A phenylalanine on a loop marks one end of the site, and the starting design gathers hydrophobic side chains around it. The target is an oxidoreductase from a Gammaproteobacteria bacterium, and the design is a 66-residue minibinder that meets it with two helices. All structures and outcomes here come from computation, and none has been measured.

Target sequence: MRLITTVNGYPERQEIDSIWSGYDEPLRLDDEAPRSKAASSLQIEADALPDAFQPHLETTRLILLHLPVFTDGRPYSLAAMLRQHYRYGGEIRIFGDVRAAQLDHLHRCGINSFVLKEDQDAASALDQIGYFSKWYQPNISA

Starting design: MESERESLRREIREFLREAREYFEKWWEAFTDSPDPGPTNDETWKFLIEAFEIYLEFLRELMESLQ

In silico complex, binder last:
Amino acid sequence: MRLITTVNGYPERQEIDSIWSGYDEPLRLDDEAPRSKAASSLQIEADALPDAFQPHLETTRLILLHLPVFTDGRPYSLAAMLRQHYRYGGEIRIFGDVRAAQLDHLHRCGINSFVLKEDQDAASALDQIGYFSKWYQPNISA
Amino acid sequence: MESERESLRREIREFLREAREYFEKWWEAFTDSPDPGPTNDETWKFLIEAFEIYLEFLRELMESLQ
């Protein structure tokens, strides 16, 4: 699996073995049981509602956001709400039907980690998030 | 025979129809919680901006299909 991240302030590419690479296996909201320990990562589905995920925001370092089909707009709103309303500071990683053509748009909503769909070109994906994207400093040139 | 563009347009229409129900549930969840929903101008602005970014992606995708 190919992972693209911007968590360090610049685009990085990695090969990974799991969608939660770098973290523990996620808590899934649809099979939640009484907690014996806080989860370090949380998986959220595209139809997730605030009451289900809000209690976990202070304890997780990773949110895995599922994109079931590339035309689904709900993850854009979820990411924006997590960053802007809830002030979530952890890594937001999107996975599933993640296409290279939408990485810039998803990044602008606050997503900073991307597991590409296996048929996507990682070089094209890096170009989407490159140094001169439309929300990086376009005014530096003379 | 249906083109890629027509198929994509239908998929987007289907999503938008289903999305209304989801955002109504989202609104209810906000208003029923102790943390009030998007009555804050900043929160509303963030939701609008995210939706505009999503529409920008869809427009670019439709243009690429001719």

Each trial mutates the incumbent, the best binder so far, and is compared with it.

Trial 1 changes glutamate 11 to leucine and lysine 25 to glutamate, and predicted binding is essentially unchanged. In the first helix, Glu11 only grazes target Thr71, whereas leucine packs on target Val69, Phe70 and Thr71. Binder position 25 rests on target Leu49 with either charge. The added packing brings no net benefit, and the incumbent stays.

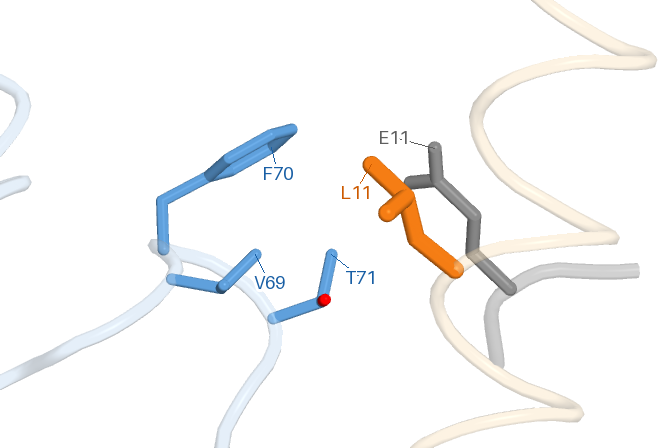
Glutamate 11 to leucine beside target Val69, Phe70 and Thr71, with the old side chain gray, the new one orange and the target blue. Throughout, dashed lines are the polar contacts of just the one model drawn; some don't hold up in repeat predictions, and the text doesn't count them.

Trial 2, phenylalanine 30 to lysine with phenylalanine 57 to tryptophan, gives a large predicted loss. In the incumbent, Phe30 lies on target Met81 and His85, while Phe57, in the second helix, fits among target Phe70, Ala101, Gln102 and His105. The variant cannot be placed reliably, so the added charge, the larger ring or both may be responsible.

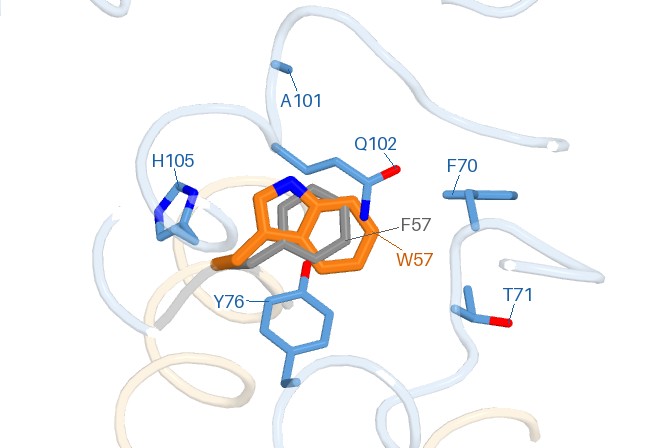
Phenylalanine 57 to tryptophan, with target Phe70, Ala101, Gln102 and His105.

In trial 3, glutamate 18 becomes isoleucine and tyrosine 22 becomes tryptophan, and predicted affinity increases. Ile18 brushes target Arg74, where glutamate had no stable contact. Trp22 keeps tyrosine's packing on target Asp47 and Arg74, trades Leu49 for Ser77 and Leu78, and hydrogen-bonds to the target backbone at Asp47 as well as Ala48. The broader ring plausibly fills this spot better, though its effect is not isolated. Both mutations carry forward.

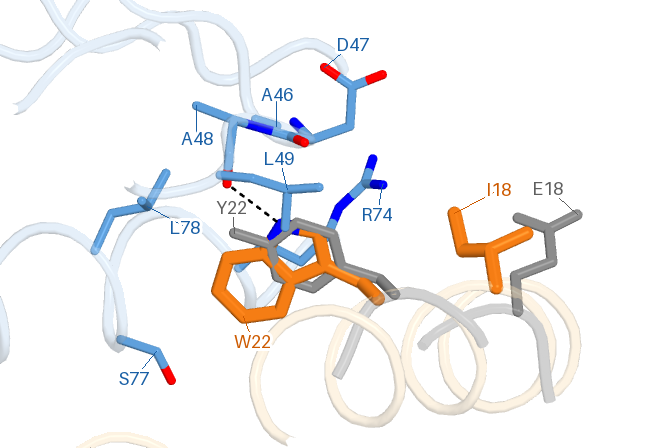
Tyrosine 22 to tryptophan and glutamate 18 to isoleucine, with target Asp47, Ala48, Arg74, Ser77 and Leu78.

Trial 4 takes leucine 8 to lysine and phenylalanine 57 to tyrosine, and is expected to yield a much weaker binder. Both original residues pack on target Phe70, and the variant has no dependable binding mode. A charge and a hydroxyl may be poorly accommodated around that nonpolar ring.

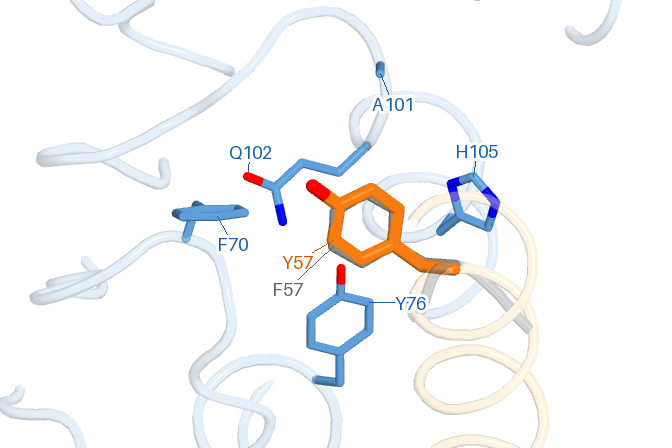
Phenylalanine 57 to tyrosine, with target Phe70, Ala101, Gln102 and His105.

Trial 5, alanine 50 to glycine, is predicted to be advantageous. The alanine, in the second helix, presses on target Tyr76 and Ser77, which glycine only skims. The binder backbone at Leu47 and Phe51 now hydrogen-bonds to target Ser77, and binder Ala29 gains packing on target Pro50. Removing the methyl group probably lets the helix settle closer, outweighing glycine's usual cost to helix stability. This becomes the incumbent.

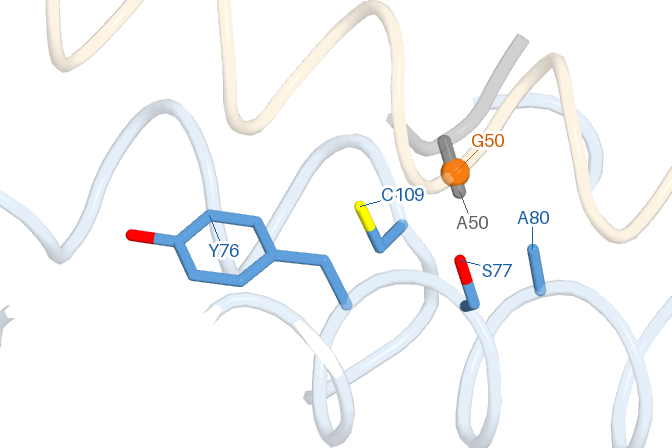
Alanine 50 to glycine, with target Tyr76, Ser77, Ala80 and Cys109.

Trial 6 changes aspartate 35 to leucine, with no appreciable change in predicted affinity. This binder loop residue gives up a marginal contact with target His85, and leucine finds no lasting partner. The incumbent is kept.

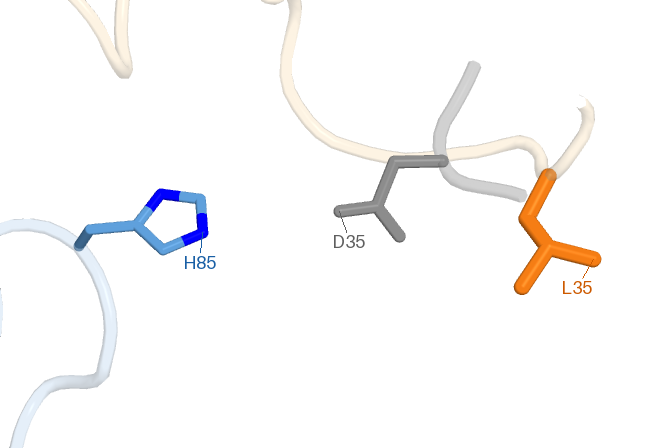
Aspartate 35 to leucine near target His85.

With lysine 25 to phenylalanine and phenylalanine 30 to leucine in trial 7, predicted binding is reduced. Phe25 still packs on target Leu49, but the smaller Leu30 no longer reaches target Met81. Binder Trp22 also loses its hydrogen bonds to the backbone of target Asp47 and Ala48, suggesting a disturbance beyond the mutated positions.

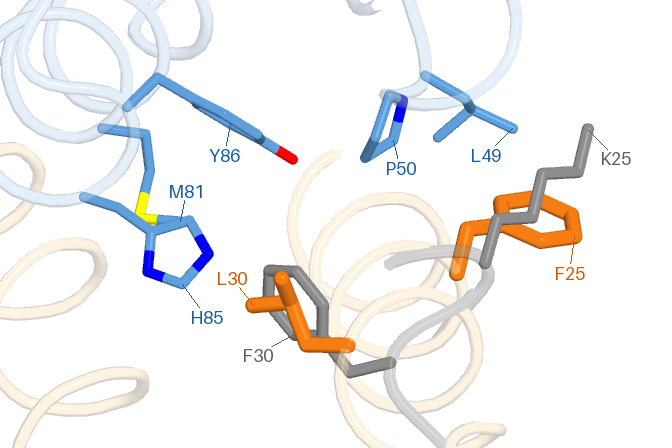
Phenylalanine 30 to leucine and lysine 25 to phenylalanine, with target Leu49, Pro50, Met81 and His85.

Trial 8 pairs tryptophan 22 to lysine with phenylalanine 51 to tryptophan, and predicted affinity decreases. Lys22 gives up the ring's packing and hydrogen bonds, retaining only a glancing contact with the like-charged target Arg74. Trp51 adds packing on target Gly73 and keeps its backbone bond to Ser77. Other first-helix contacts rearrange, and losing the ring at 22 is the likelier cause.

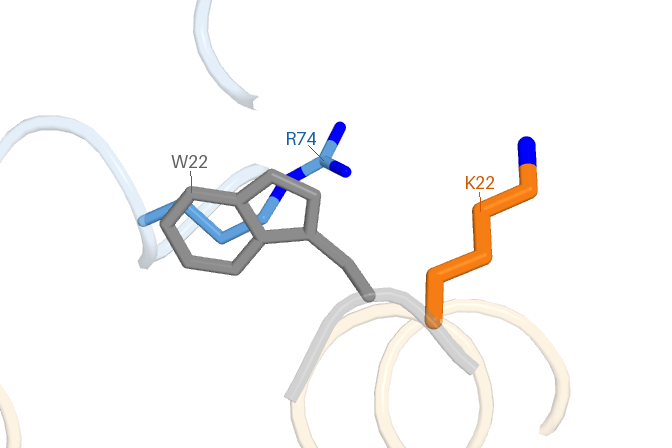
Tryptophan 22 to lysine near target Arg74, with the old binder laid onto the new pose.

Trial 9, glutamate 56 to aspartate with phenylalanine 57 to lysine, is predicted to be severely damaging. The incumbent's Glu56 forms a salt bridge with target Arg108, but the variant has no trustworthy structure to compare. Placing a charge where Phe57 meets target Phe70 is the more drastic change and a reasonable suspect.

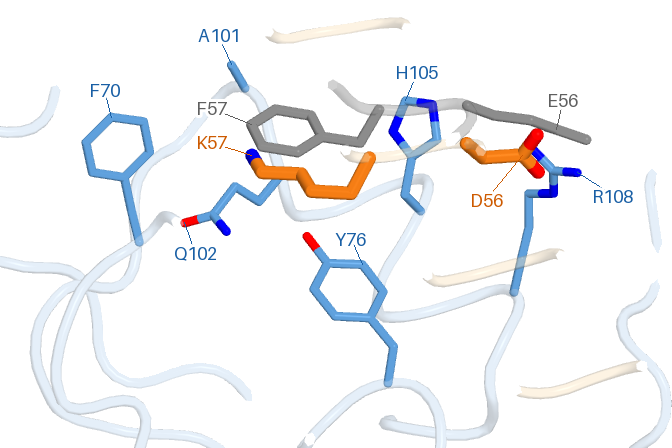
Phenylalanine 57 to lysine and glutamate 56 to aspartate, laid onto the earlier design's pose, with target Phe70, His105 and Arg108.

In trial 10, isoleucine 53 to leucine and glutamate 60 to asparagine are predicted to be tolerated. Leu53 keeps target Arg108 and Cys109 but leaves His105, and the shorter Asn60 loses the hydrogen bond to that histidine. Binder Glu56 now packs on it and bonds to it, which may compensate. The incumbent stands.

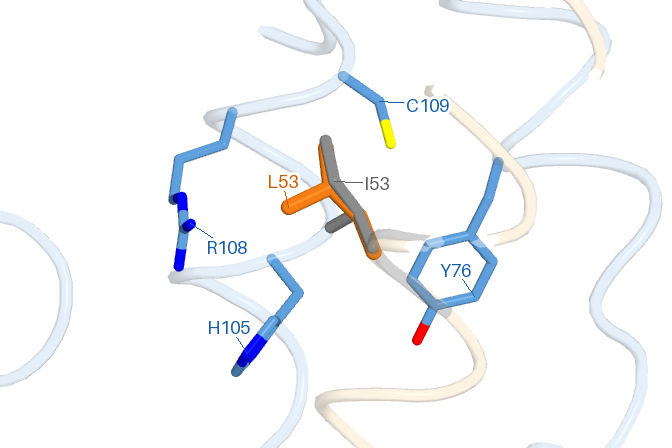
Isoleucine 53 to leucine, with target Tyr76, His105, Arg108 and Cys109.

Trial 11 changes tryptophan 22 to leucine and tyrosine 54 to serine, and predicted affinity decreases sharply. Leu22 holds no consistent contact. Tyr54 lies along target Thr71, Asp72, Gly73 and Tyr76 and hydrogen-bonds to the Thr71 backbone, whereas serine reaches only Tyr76. Each helix thus loses a ring that combines packing with a polar anchor, which probably explains the size of the drop.

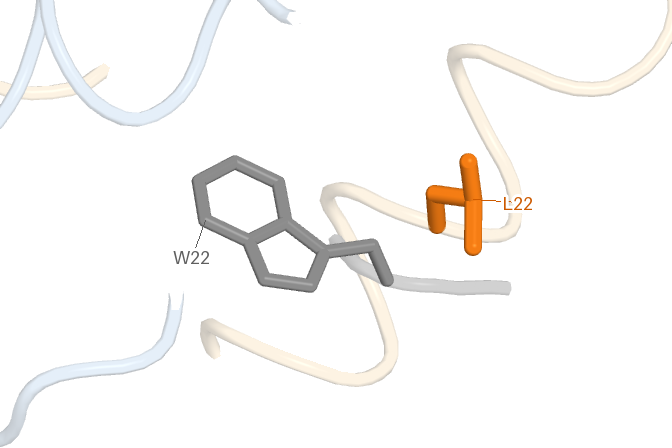
Tryptophan 22 to leucine, with the old binder laid onto the new pose and no target residue close enough to draw.

Trial 12, alanine 29 to tyrosine, leaves predicted binding about level. The ring keeps target Pro50 and adds Asp51, but binder Trp26 loses its packing on target Phe53 and its hydrogen bond to the Ala48 backbone. These effects may cancel, and alanine is retained.

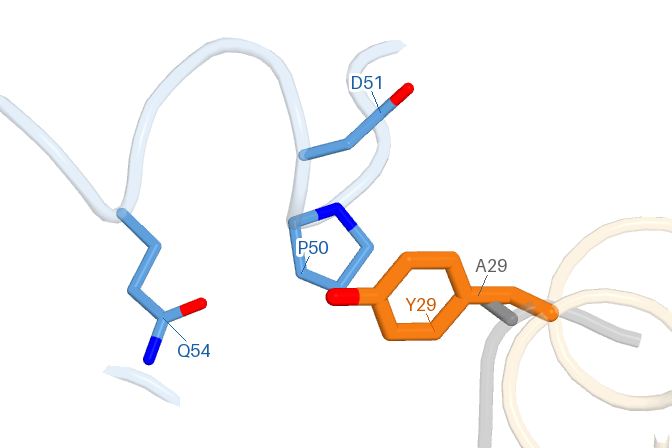
Alanine 29 to tyrosine, with target Pro50, Asp51 and Gln54.

For trial 13, leucine 8 to phenylalanine and phenylalanine 23 to tryptophan bring a predicted loss. Phe8 keeps target Phe70 and adds Thr71, while binder position 23 only brushes target Ser77 with either ring. The contacts do not explain this result.

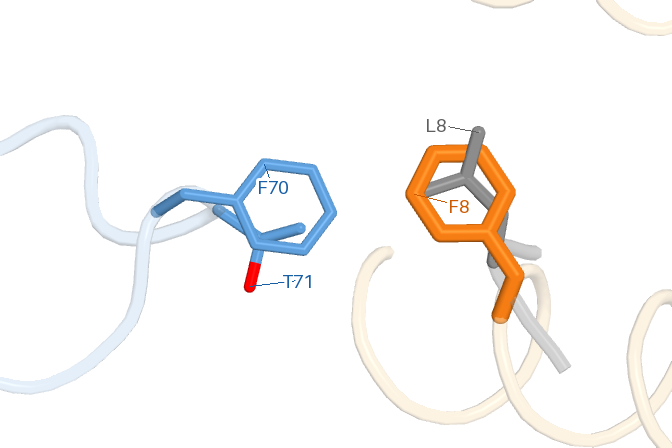
Leucine 8 to phenylalanine, with target Phe70 and Thr71.

Trial 14 shortens glutamate 49 to aspartate, which is predicted to be roughly neutral. The hydrogen bond to target Gln84 fades to a light touch, while binder Phe51 gains packing on target Gly73. The bond appears dispensable, though the incumbent keeps its glutamate.

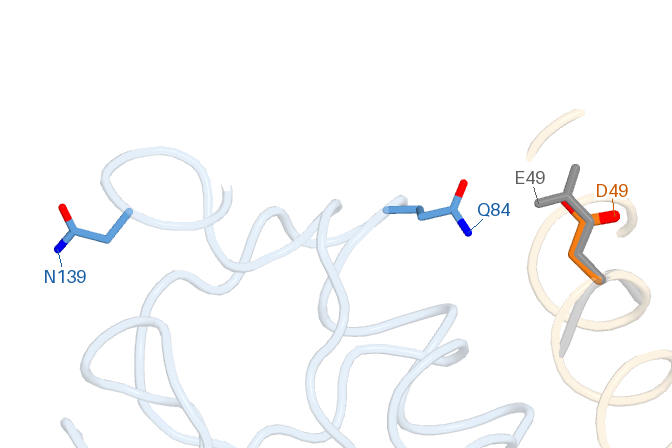
Glutamate 49 to aspartate, with target Gln84 and Asn139.

Trial 15 combines tryptophan 26 to phenylalanine with isoleucine 53 to leucine, and predicted affinity holds steady. Phe26 cannot hydrogen-bond to the backbone of target Ala48 but still packs on target Leu49, Pro50, Phe53 and Met81, so a plain ring seems sufficient for this nonpolar patch. Leu53 again leaves target His105, and binder Glu56 moves against the histidine as Glu60 loses its bond to it. Neither mutation is adopted.

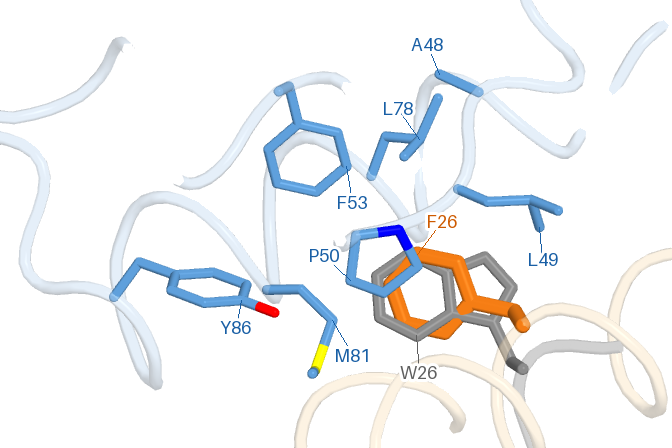
Tryptophan 26 to phenylalanine, with target Ala48, Leu49, Pro50, Phe53 and Met81.

Trial 16, isoleucine 18 to tryptophan with glutamate 56 to aspartate, is expected to produce a weaker binder. Trp18 loses the light contact with target Arg74. Asp56 keeps the salt bridge to target Arg108 and bonds to His105, while binder Glu60 loses that bond. The contacts leave the cause unclear, although the surviving bridge points toward Lys57 as the main problem in trial 9.

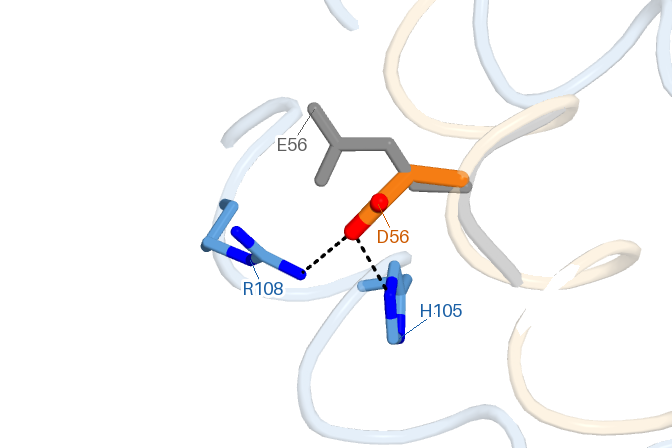
Glutamate 56 to aspartate, with target His105 and Arg108.

Trial 17 changes glycine 50 to leucine, and predicted binding is greatly reduced. Glycine sits just off target Tyr76, Ser77, Ala80 and Cys109, and with leucine no convincing complex forms. Since even alanine fares worse than glycine, there is probably too little room for a side chain.

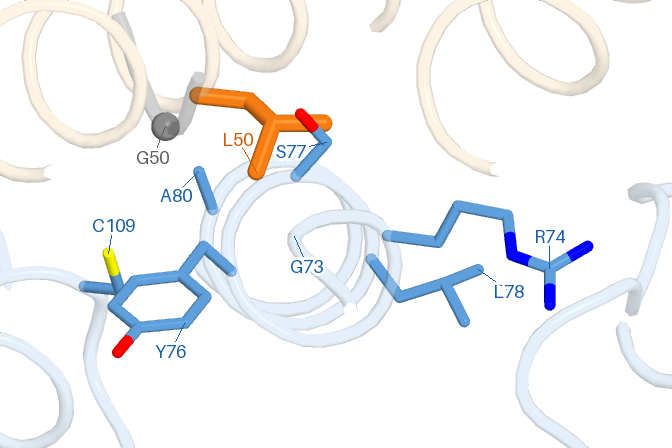
Glycine 50 to leucine, laid onto the earlier design's pose, with target Tyr76, Ser77, Ala80 and Cys109.

Trial 18, phenylalanine 15 to glutamine with glycine 37 to proline, gives a predicted gain. Gln15 keeps target Asp72 and exchanges Gly73 and Arg74 for Thr71. Binder Glu11 now hydrogen-bonds to target Thr71, Ile18 packs on target Arg74 and Phe51 on target Gly73, while binder Ala29 and Phe30 lose their packing. Glutamine may suit this polar target loop, and Pro37, which has no stable target contact, may stiffen the binder's own loop. Their contributions cannot be separated, and both are kept.

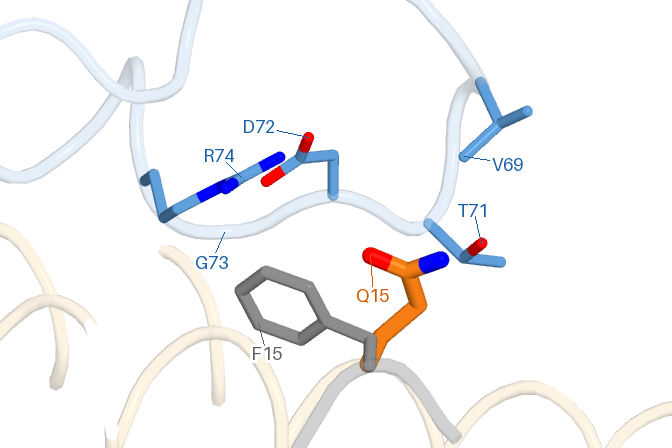
Phenylalanine 15 to glutamine, with target Thr71, Asp72, Gly73 and Arg74.

The trial 18 design is the best overall, carrying Gln15, Ile18, Trp22, Pro37 and Gly50. It has a confidently modelled interface and is expected to be a much stronger binder than the start.

Final design: MESERESLRREIREQLRIAREWFEKWWEAFTDSPDPPPTNDETWKFLIEGFEIYLEFLRELMESLQ

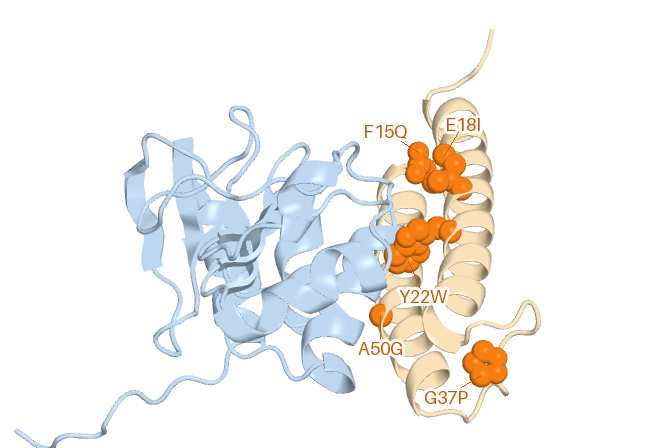
The final complex, with the target pale blue, the binder pale orange and the side chains that differ from the start as orange spheres.

The predictions favor a binder with glycine at position 50, letting its backbone approach target Ser77, and aromatic residues on either side. Binder Trp22 packs on target Arg74 and Leu78 and bonds to the backbone of Asp47 and Ala48, while Tyr54 follows the target loop at Thr71. Phe57 sits between target Phe70 and His105, and every replacement tried, always alongside another mutation, brings a large predicted loss.

Binder position 26 accepts tryptophan or phenylalanine against the target's Leu49 and Met81 patch, and position 53 accepts isoleucine or leucine by target Cys109. An acid at 56 complements target Arg108, and polar residues at 11 and 15 are compatible with target Thr71 and Asp72. The predictions argue against bulk at 50, nonaromatic residues at 22, and probably a charge near target Phe70 or a small residue at 54. Extra hydrophobic bulk at peripheral positions such as 29 and 35 brings no predicted gain.